Biochemist: The target is a DUF952 domain-containing protein, with this sequence: MPAATICKIITHPELEQAIRTGSFAGSTLDQADGFLHFSTEAQVAGTLAAHYAGATDLWLIRVRTQVLGDDLRWEKSRDGSLFPHLYGTLLTRKVDCIEPIDAQP

The starting minibinder is: MKYKTVTLEFKAKYINPELTFNSSKEHSKKIVDVEVKLLDSDGNPIEYLKVKIEEKDGKYIIDLTGKDFDFLEVTLIIEEN

Here is the predicted structure of the unmutated complex.
């Protein structure tokens, strides 16, 4: 496994839903693809630029890869880089850290 | 300097007992304070928890070990600019 901790960019409504229900349902894209899209720390800036340009009220959540088990897979994206994909449920209690972020530093 | 207040409410069973809130250097907003209330089943405050700050990373650590509560209310004070 390339990284000990992985990240996910989520909107404020997605965070509110997860803390209310105990699990992350994922974005529309996650649901369409059938897995939760994560990023490494190094990949966060690129993901913000590609998918969240101009967005506000975003959060970065951090999860240790060791708590995710075999449902975590590292798969090539459109640019050939390996991205962490979670084929399964992310329980809210697995989140180690929550950060407020914007796409526009 | 402008500030934004964000309040999050967790059910006790849905929270990592060692959850942190942090500011990343590259794309984060700065957190200037974190206030934490433990609430009973009716939503009444039962304790205002002191949040530990880890100097290394400026992380706000919420240690819930041994605490008996139904809900956790976390209020973040965040710099906007």
């Amino acid at each position: 496994m390339p990284a000990a901790t992985i990240c996910k960019i989520i909107t404020h409504p997605e965070l509110e839903q997860a803390i209310r229900t105990g699990s992350f349902a994922g974005s529309t894209l996650d649901q369409a693809d059938g897995f939760l899209h994560f990023s490494t720390e190094a990949q966060v800036a690129g993901t913000l630029a590609a998918h969240y340009a101009g967005a506000t009220d975003l959060w970065l959540i951090r999860v240790r890869t060791q708590v995710l088990g075999d449902d975590l897979r590292w798969e090539k994206s459109r640019d050939g880089s390996l991205f962490p994909h979670l084929y399964g449920t992310l329980l809210t209690r697995k989140v180690d850290c929550i950060e407020p972020i914007d796409a526009q530093p | 300097m402008k500030y934004k207040t964000v309040t999050l409410e967790f059910k006790a069973k849905y929270i990592n007992p060692e959850l942190t809130f942090n500011s990343s250097k590259e794309h984060s907003k700065k957190i200037v304070d974190v206030e934490v209330k433990l609430l009973d089943s009716d939503g009444n405050p039962i304790e205002y928890l002191k949040v530990k700050i880890e100097e290394k990373d400026g992380k706000y650590i919420i240690d819930l070990t041994g605490k008996d509560f139904d809900f956790l209310e976390v209020t973040l004070i965040i710099e906007e600019n």

Structural biologist: Every structure and outcome here comes from prediction rather than measurement.

Biochemist: How does T20V/E80L change affinity for the target?

Structural biologist: Binder Thr20, in the second strand, hydrogen-bonds to the backbone of target Asp96 and Ile98; binder Glu80 has no steady contact. Predicted affinity rises, making this mutant the working design. Val20 keeps the Ile98 backbone bond and rests against target Cys97, while Leu80 stays unengaged. Valine plausibly suits this strand pairing, though neither change is tested alone.

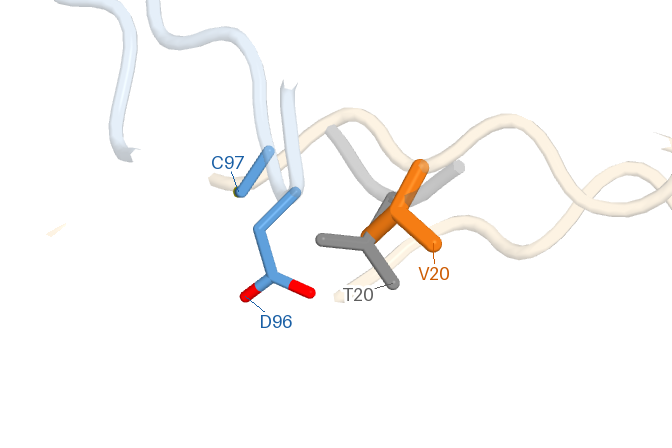
T20V beside target Asp96 and Cys97, with the old side chain gray, the new one orange and target residues blue. Each close-up shows one of several predicted models, with close polar atoms joined by dashes; a bond that most other predictions lack is treated as absent in the text.

Biochemist: Does F21L/S28P make the binder less effective?

Structural biologist: Binder Phe21 lies against target Ile98, and binder Ser28 hydrogen-bonds to target Glu99. Yes, it is predicted to be less effective, so the working design stands. Leu21 only grazes Ile98, and proline cannot supply serine's hydrogen bond. Either loss could matter.

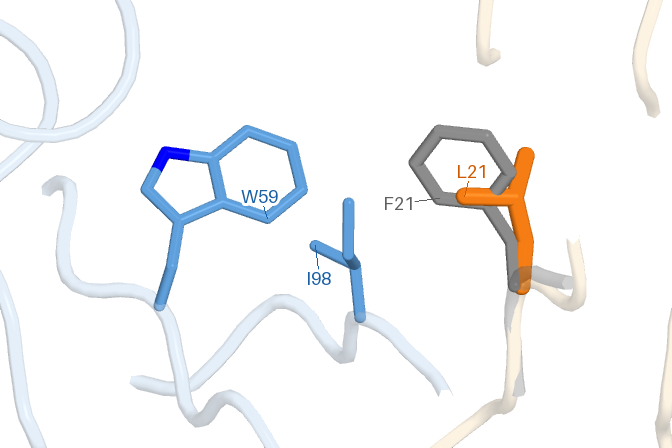
F21L with target Trp59 and Ile98.

Biochemist: Is the E26D/I78M mutant a weaker or stronger partner?

Structural biologist: Binder Glu26 sits near the like-charged target Glu41, and binder Ile78 touches target Pro100. Apparently neither, in the predictions, so it is set aside. Asp26 brushes target Gln104 and Met78 still covers Pro100. Any relief of repulsion may be offset by contacts lost nearby.

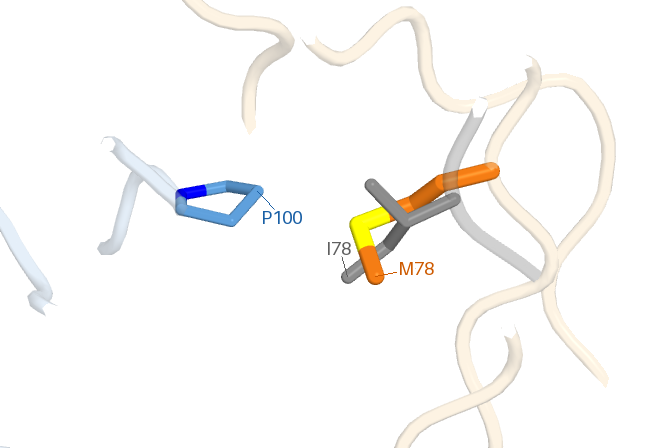
I78M with target Pro100.

Biochemist: What does E9Y/F21E do to affinity?

Structural biologist: Binder Glu9 scarcely reaches target Ile19, while binder Phe21 covers target Ile98. Predicted affinity falls sharply, with no reliable binding arrangement. Putting a charge against that hydrophobic surface is the likelier cause.

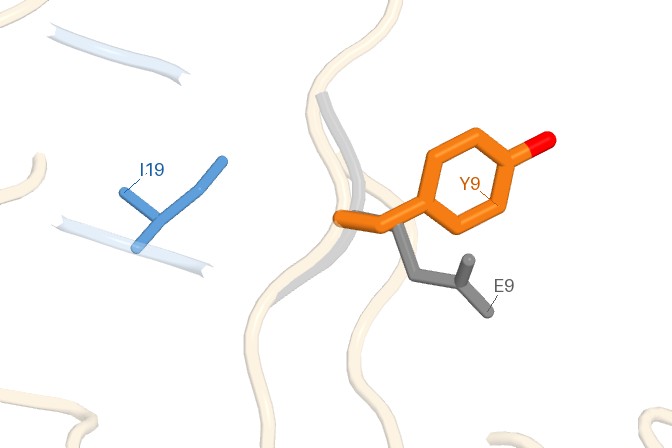
E9Y overlaid on the working design's pose, near target Ile19.

Biochemist: Does K4E/Y14H render the binder less effective?

Structural biologist: Binder Lys4 forms a salt bridge with target Asp57; binder Tyr14, in a loop, lies over target Arg20, Thr21 and Gly22. No, it is modelled as about equally effective, and isn't kept. Glu4 faces a like charge, but binder Lys29 now pairs with Asp57, and His14 hydrogen-bonds to the backbone of target Ile19, Thr21 and Gly22. These effects may cancel.

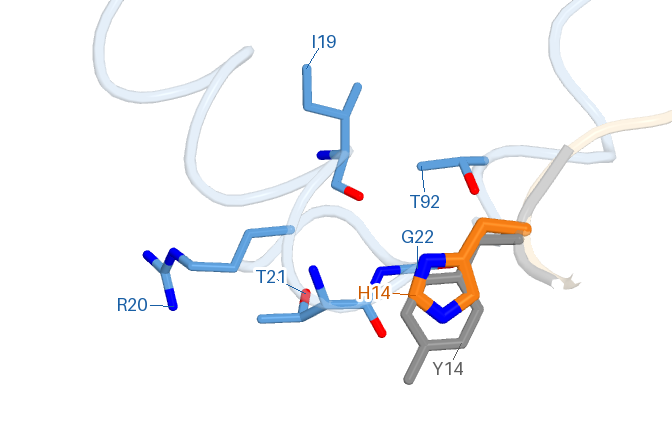
Y14H among target Ile19, Arg20, Thr21, Gly22 and Thr92.

Biochemist: Does V6F/L8F give a weaker or stronger partner?

Structural biologist: In the binder's first strand, Val6 touches target Trp59, and Leu8 touches target Leu15, Ile19 and Trp59. Predicted binding is much the same, so the working design stays. Both phenylalanines keep those contacts and reach target His12. This patch seems to accept extra bulk without rewarding it.

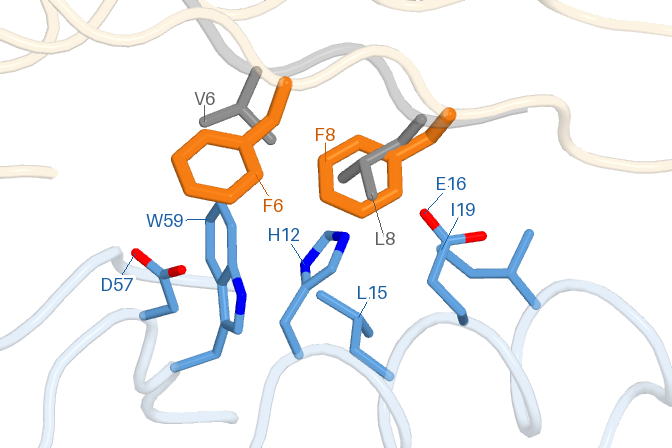
V6F/L8F with target His12, Leu15, Ile19 and Trp59.

Biochemist: How does F21D/S28L affect affinity?

Structural biologist: It replaces the binder's ring on target Ile98 and its hydroxyl bonded to target Glu99. Computed affinity drops steeply, and no dependable complex emerges. Burying aspartate is probably costly, although the missing serine could contribute.

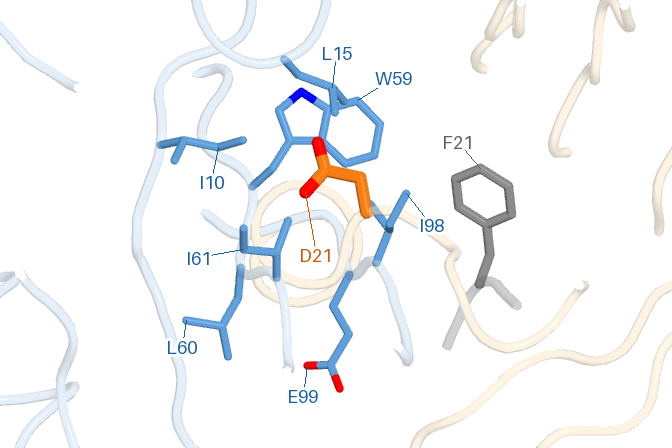
F21D overlaid on the working design's pose, near target Leu15, Trp59 and Ile98.

Biochemist: Is the binder less effective with Y14L/V20W?

Structural biologist: Binder Tyr14 covers target Arg20 through Gly22, and binder Val20 meets target Cys97. Yes, far less effective, by prediction. Leu14 touches only Gly22 of that stretch, while Trp20 keeps the strand pairing and lies against target Asp96 and Cys97. Tryptophan may be too bulky, but the contacts don't explain so large a drop.

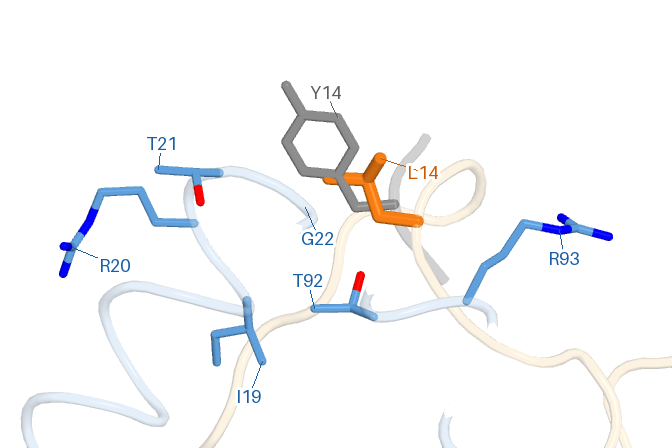
Y14L with target Ile19 through Gly22, Thr92 and Arg93.

Biochemist: Is K11R/I31Q a weaker or stronger partner?

Structural biologist: Binder Lys11 hydrogen-bonds to the backbone of target Arg20, and binder Ile31 rests on target Pro100. Much weaker, the predictions suggest, with no trustworthy placement of the binder. Polar glutamine may be a poor match for the proline ring, though the changes aren't separated.

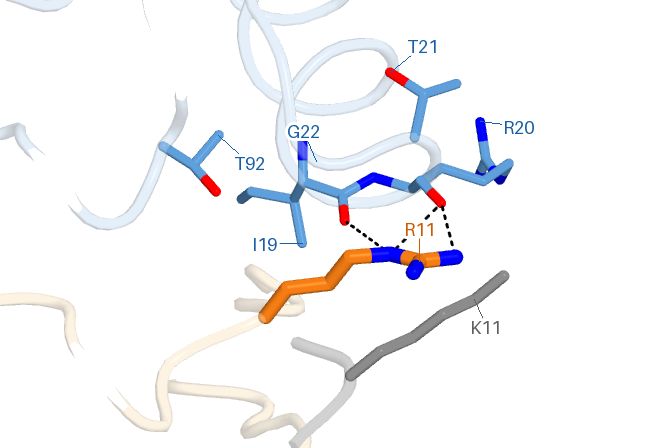
K11R with target Ile19 through Gly22 and Thr92.

Biochemist: How does K4P/K11R change affinity?

Structural biologist: These binder lysines engage target Asp57 and Arg20, respectively. Predicted affinity goes down. Arg11 keeps the backbone bond, whereas Pro4 loses the salt bridge. Since glutamate is tolerated at binder position 4, I suspect proline disturbs the strand, but arginine isn't cleared.

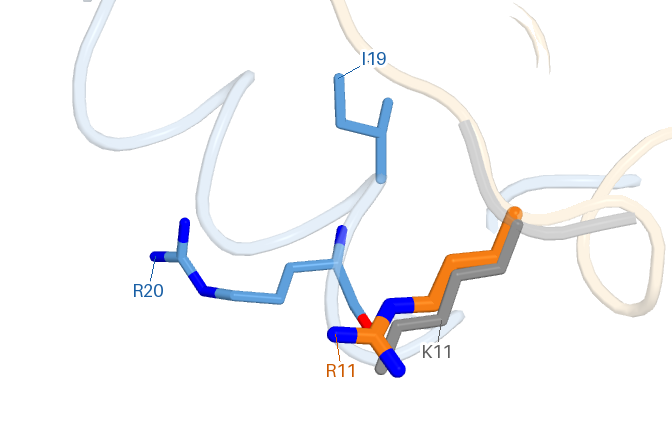
K11R beside target Ile19 and Arg20.

Biochemist: Does V6L/F21H make binding less effective?

Structural biologist: Binder Val6 and Phe21 contact target Trp59 and Ile98, respectively. Yes, binding is expected to be far poorer, and the complex is too uncertain to read. Position 6 accommodates even phenylalanine, so suspicion falls on the more polar histidine at 21.

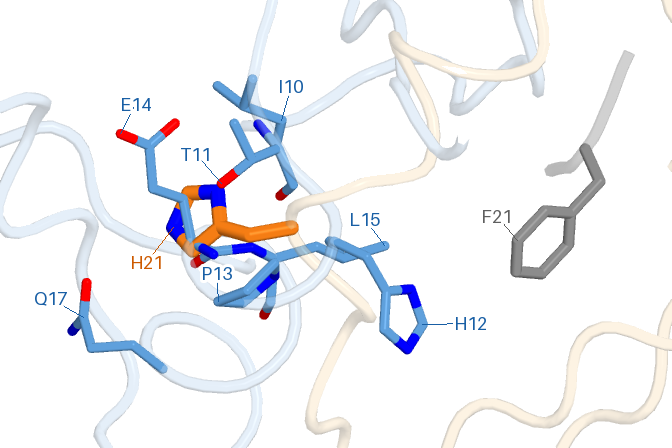
F21H overlaid on the working design's pose, with target Ile10 through Leu15.

Biochemist: Is the Y14N/I31Y mutant weaker or stronger?

Structural biologist: Binder Tyr14 lies along target Arg20 through Gly22, and binder Ile31 meets target Pro100. It is predicted to bind much more weakly. Asn14 bonds to the backbone of target Ile19 and Tyr31 still touches Pro100, but binder Lys11 and Asn16 lose their hydrogen bonds to the target. Either change might unsettle the binder's loops.

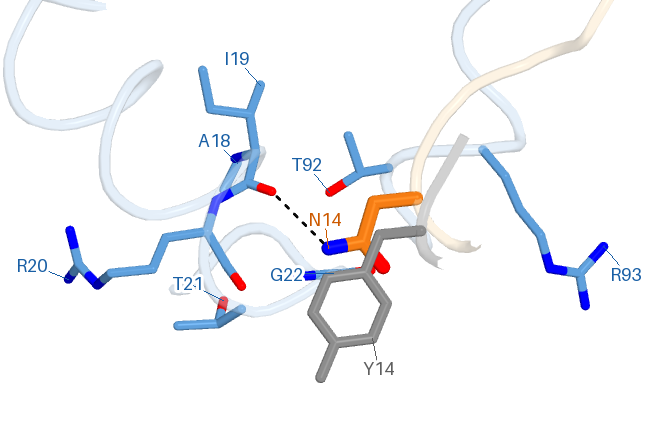
Y14N with target Ala18 through Gly22, Thr92 and Arg93.

Biochemist: What happens to affinity with L8F/Y14D?

Structural biologist: Binder Leu8 sits among target Leu15, Ile19 and Trp59, and binder Tyr14 spans target Arg20 through Gly22. Modelled affinity hardly moves, and the mutant isn't adopted. Phe8 adds target His12; Asp14 touches Gly22 and bonds through its backbone to target Thr92 and Arg93. Unless Phe8 compensates, the tyrosine ring looks dispensable, which casts suspicion on V20W and I31Y in the earlier mutants.

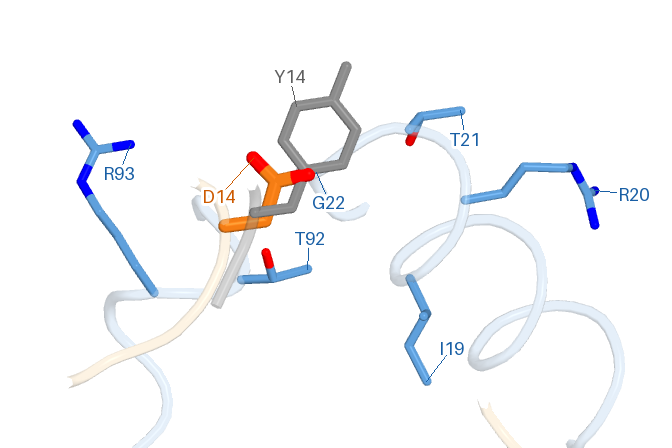
Y14D with target Ile19 through Gly22, Thr92 and Arg93.

Biochemist: Does N16H/L76D leave the binder less effective?

Structural biologist: Binder Asn16 hydrogen-bonds to the backbone of target Arg93, and binder Leu76 leans on target Trp59. Yes, far less effective in the predictions, which settle on no clear complex. A carboxylate against tryptophan's ring is a plausible cause, though histidine may share the blame.

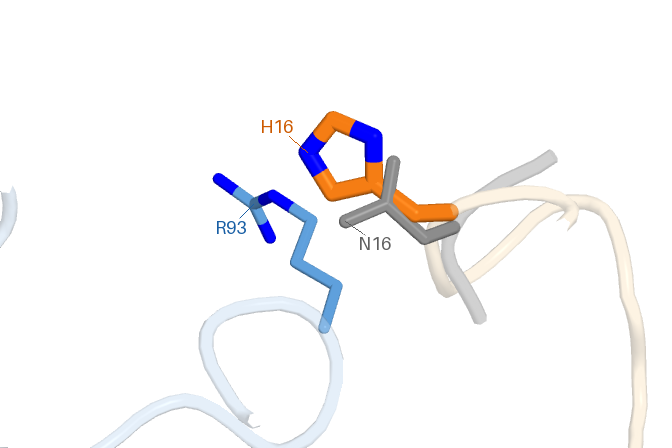
N16H overlaid on the working design's pose, near target Arg93.

Biochemist: Is L19H/V20A a weaker or stronger partner?

Structural biologist: Binder Leu19 just brushes target Ile98, while binder Val20 pairs with that residue's backbone and touches target Cys97. Much weaker, as modelled, and its position on the target is uncertain. Alanine is smaller and favors strands less than valine, and histidine is more polar than leucine, so the pairing strand may lose support.

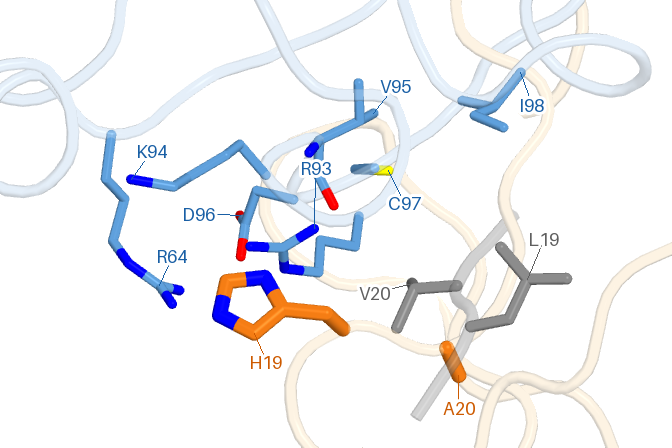
L19H/V20A overlaid on the working design's pose, near target Arg64 and Arg93 through Ile98.

Biochemist: How does F10M/L76V alter affinity?

Structural biologist: Binder Phe10 contacts target Ile19, and binder Leu76 contacts target Trp59. It lowers the expected affinity. Met10 still reaches Ile19, but Val76 and binder Leu8 both lose Trp59. Thinner coverage of that tryptophan may be responsible.

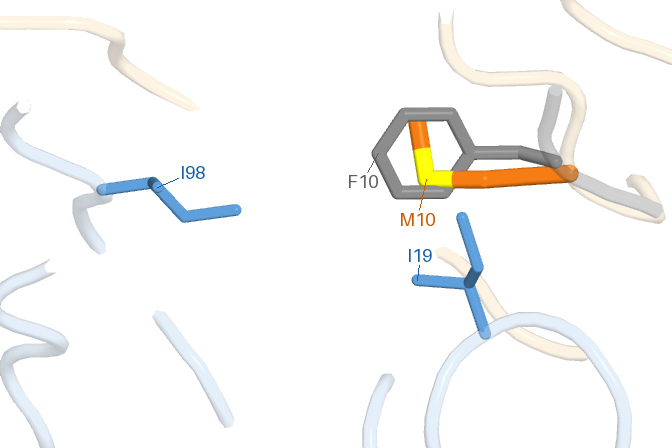
F10M with target Ile19 and Ile98.

Biochemist: Does I15L/N22R render the binder less effective?

Structural biologist: Binder Ile15 grazes target Arg93; binder Asn22 touches target Cys97 and Glu99 and pairs with the backbone of target Ile98. No, it is predicted to be more effective, and becomes the working design. Arg22 keeps those contacts and adds a salt bridge to Glu99, despite the like-charged target Arg62 nearby. The backbones of binder Leu15 and Lys13 now bond to Arg93. The salt bridge is an attractive explanation, but either change could help.

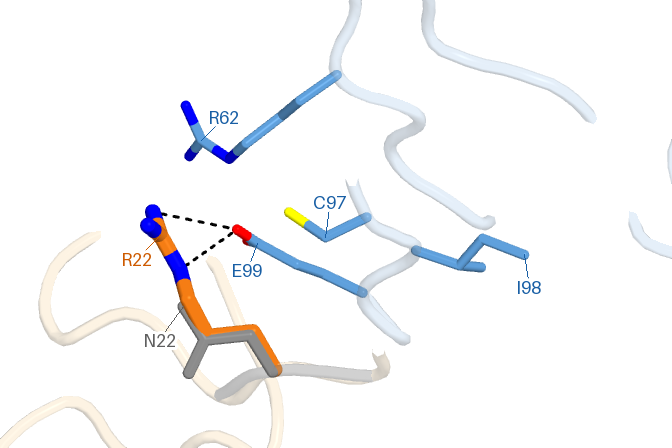
N22R with target Arg62, Cys97, Ile98 and Glu99.

Biochemist: Which design is best overall?

Structural biologist: The one carrying I15L/T20V/N22R/E80L. It is predicted to bind far better than the start, with a confidently modelled interface. Its sequence is: MKYKTVTLEFKAKYLNPELVFRSSKEHSKKIVDVEVKLLDSDGNPIEYLKVKIEEKDGKYIIDLTGKDFDFLEVTLIIELN

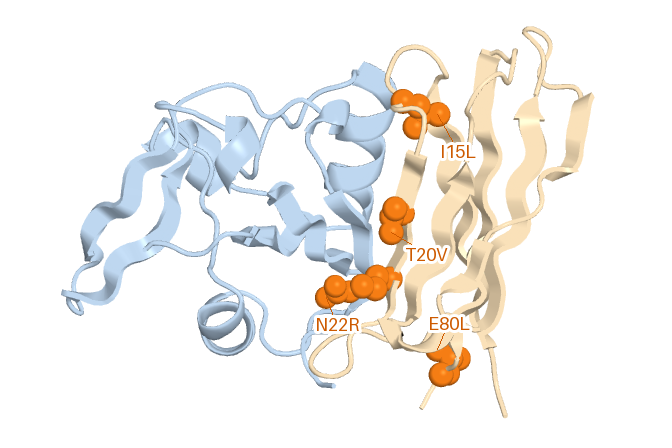
The final complex, with the target pale blue, the binder pale orange and side chains that differ from the start as orange spheres.

Biochemist: So what does this target want from a binder?

Structural biologist: The predictions favor a binder strand paired with the backbone of target Ile98. Along it they favor a compact, strand-forming valine at 20 against target Cys97, phenylalanine at 21 over target Ile98 and Trp59, and arginine at 22 reaching target Glu99. Every mutant replacing Phe21 fares worse, although each carries a second change.

Around that strand they favor hydrophobic side chains: binder positions 6, 8, 10 and 76 over the patch of target Leu15, Ile19 and Trp59, and nonaromatic ones at 31 and 78 against target Pro100. The binder's loops add hydrogen bonds to target Arg93 and Glu99, and its Lys29 pairs with target Asp102.

Larger rings at binder positions 6 and 8 bring no predicted gain, and position 14 accepts some polar replacements. Bearing in mind that the changes come in pairs, the predictions argue against polar or charged residues at 21, aspartate or the shorter valine at 76, tryptophan or alanine at 20, glutamine or tyrosine at 31, and proline at 4 or 28.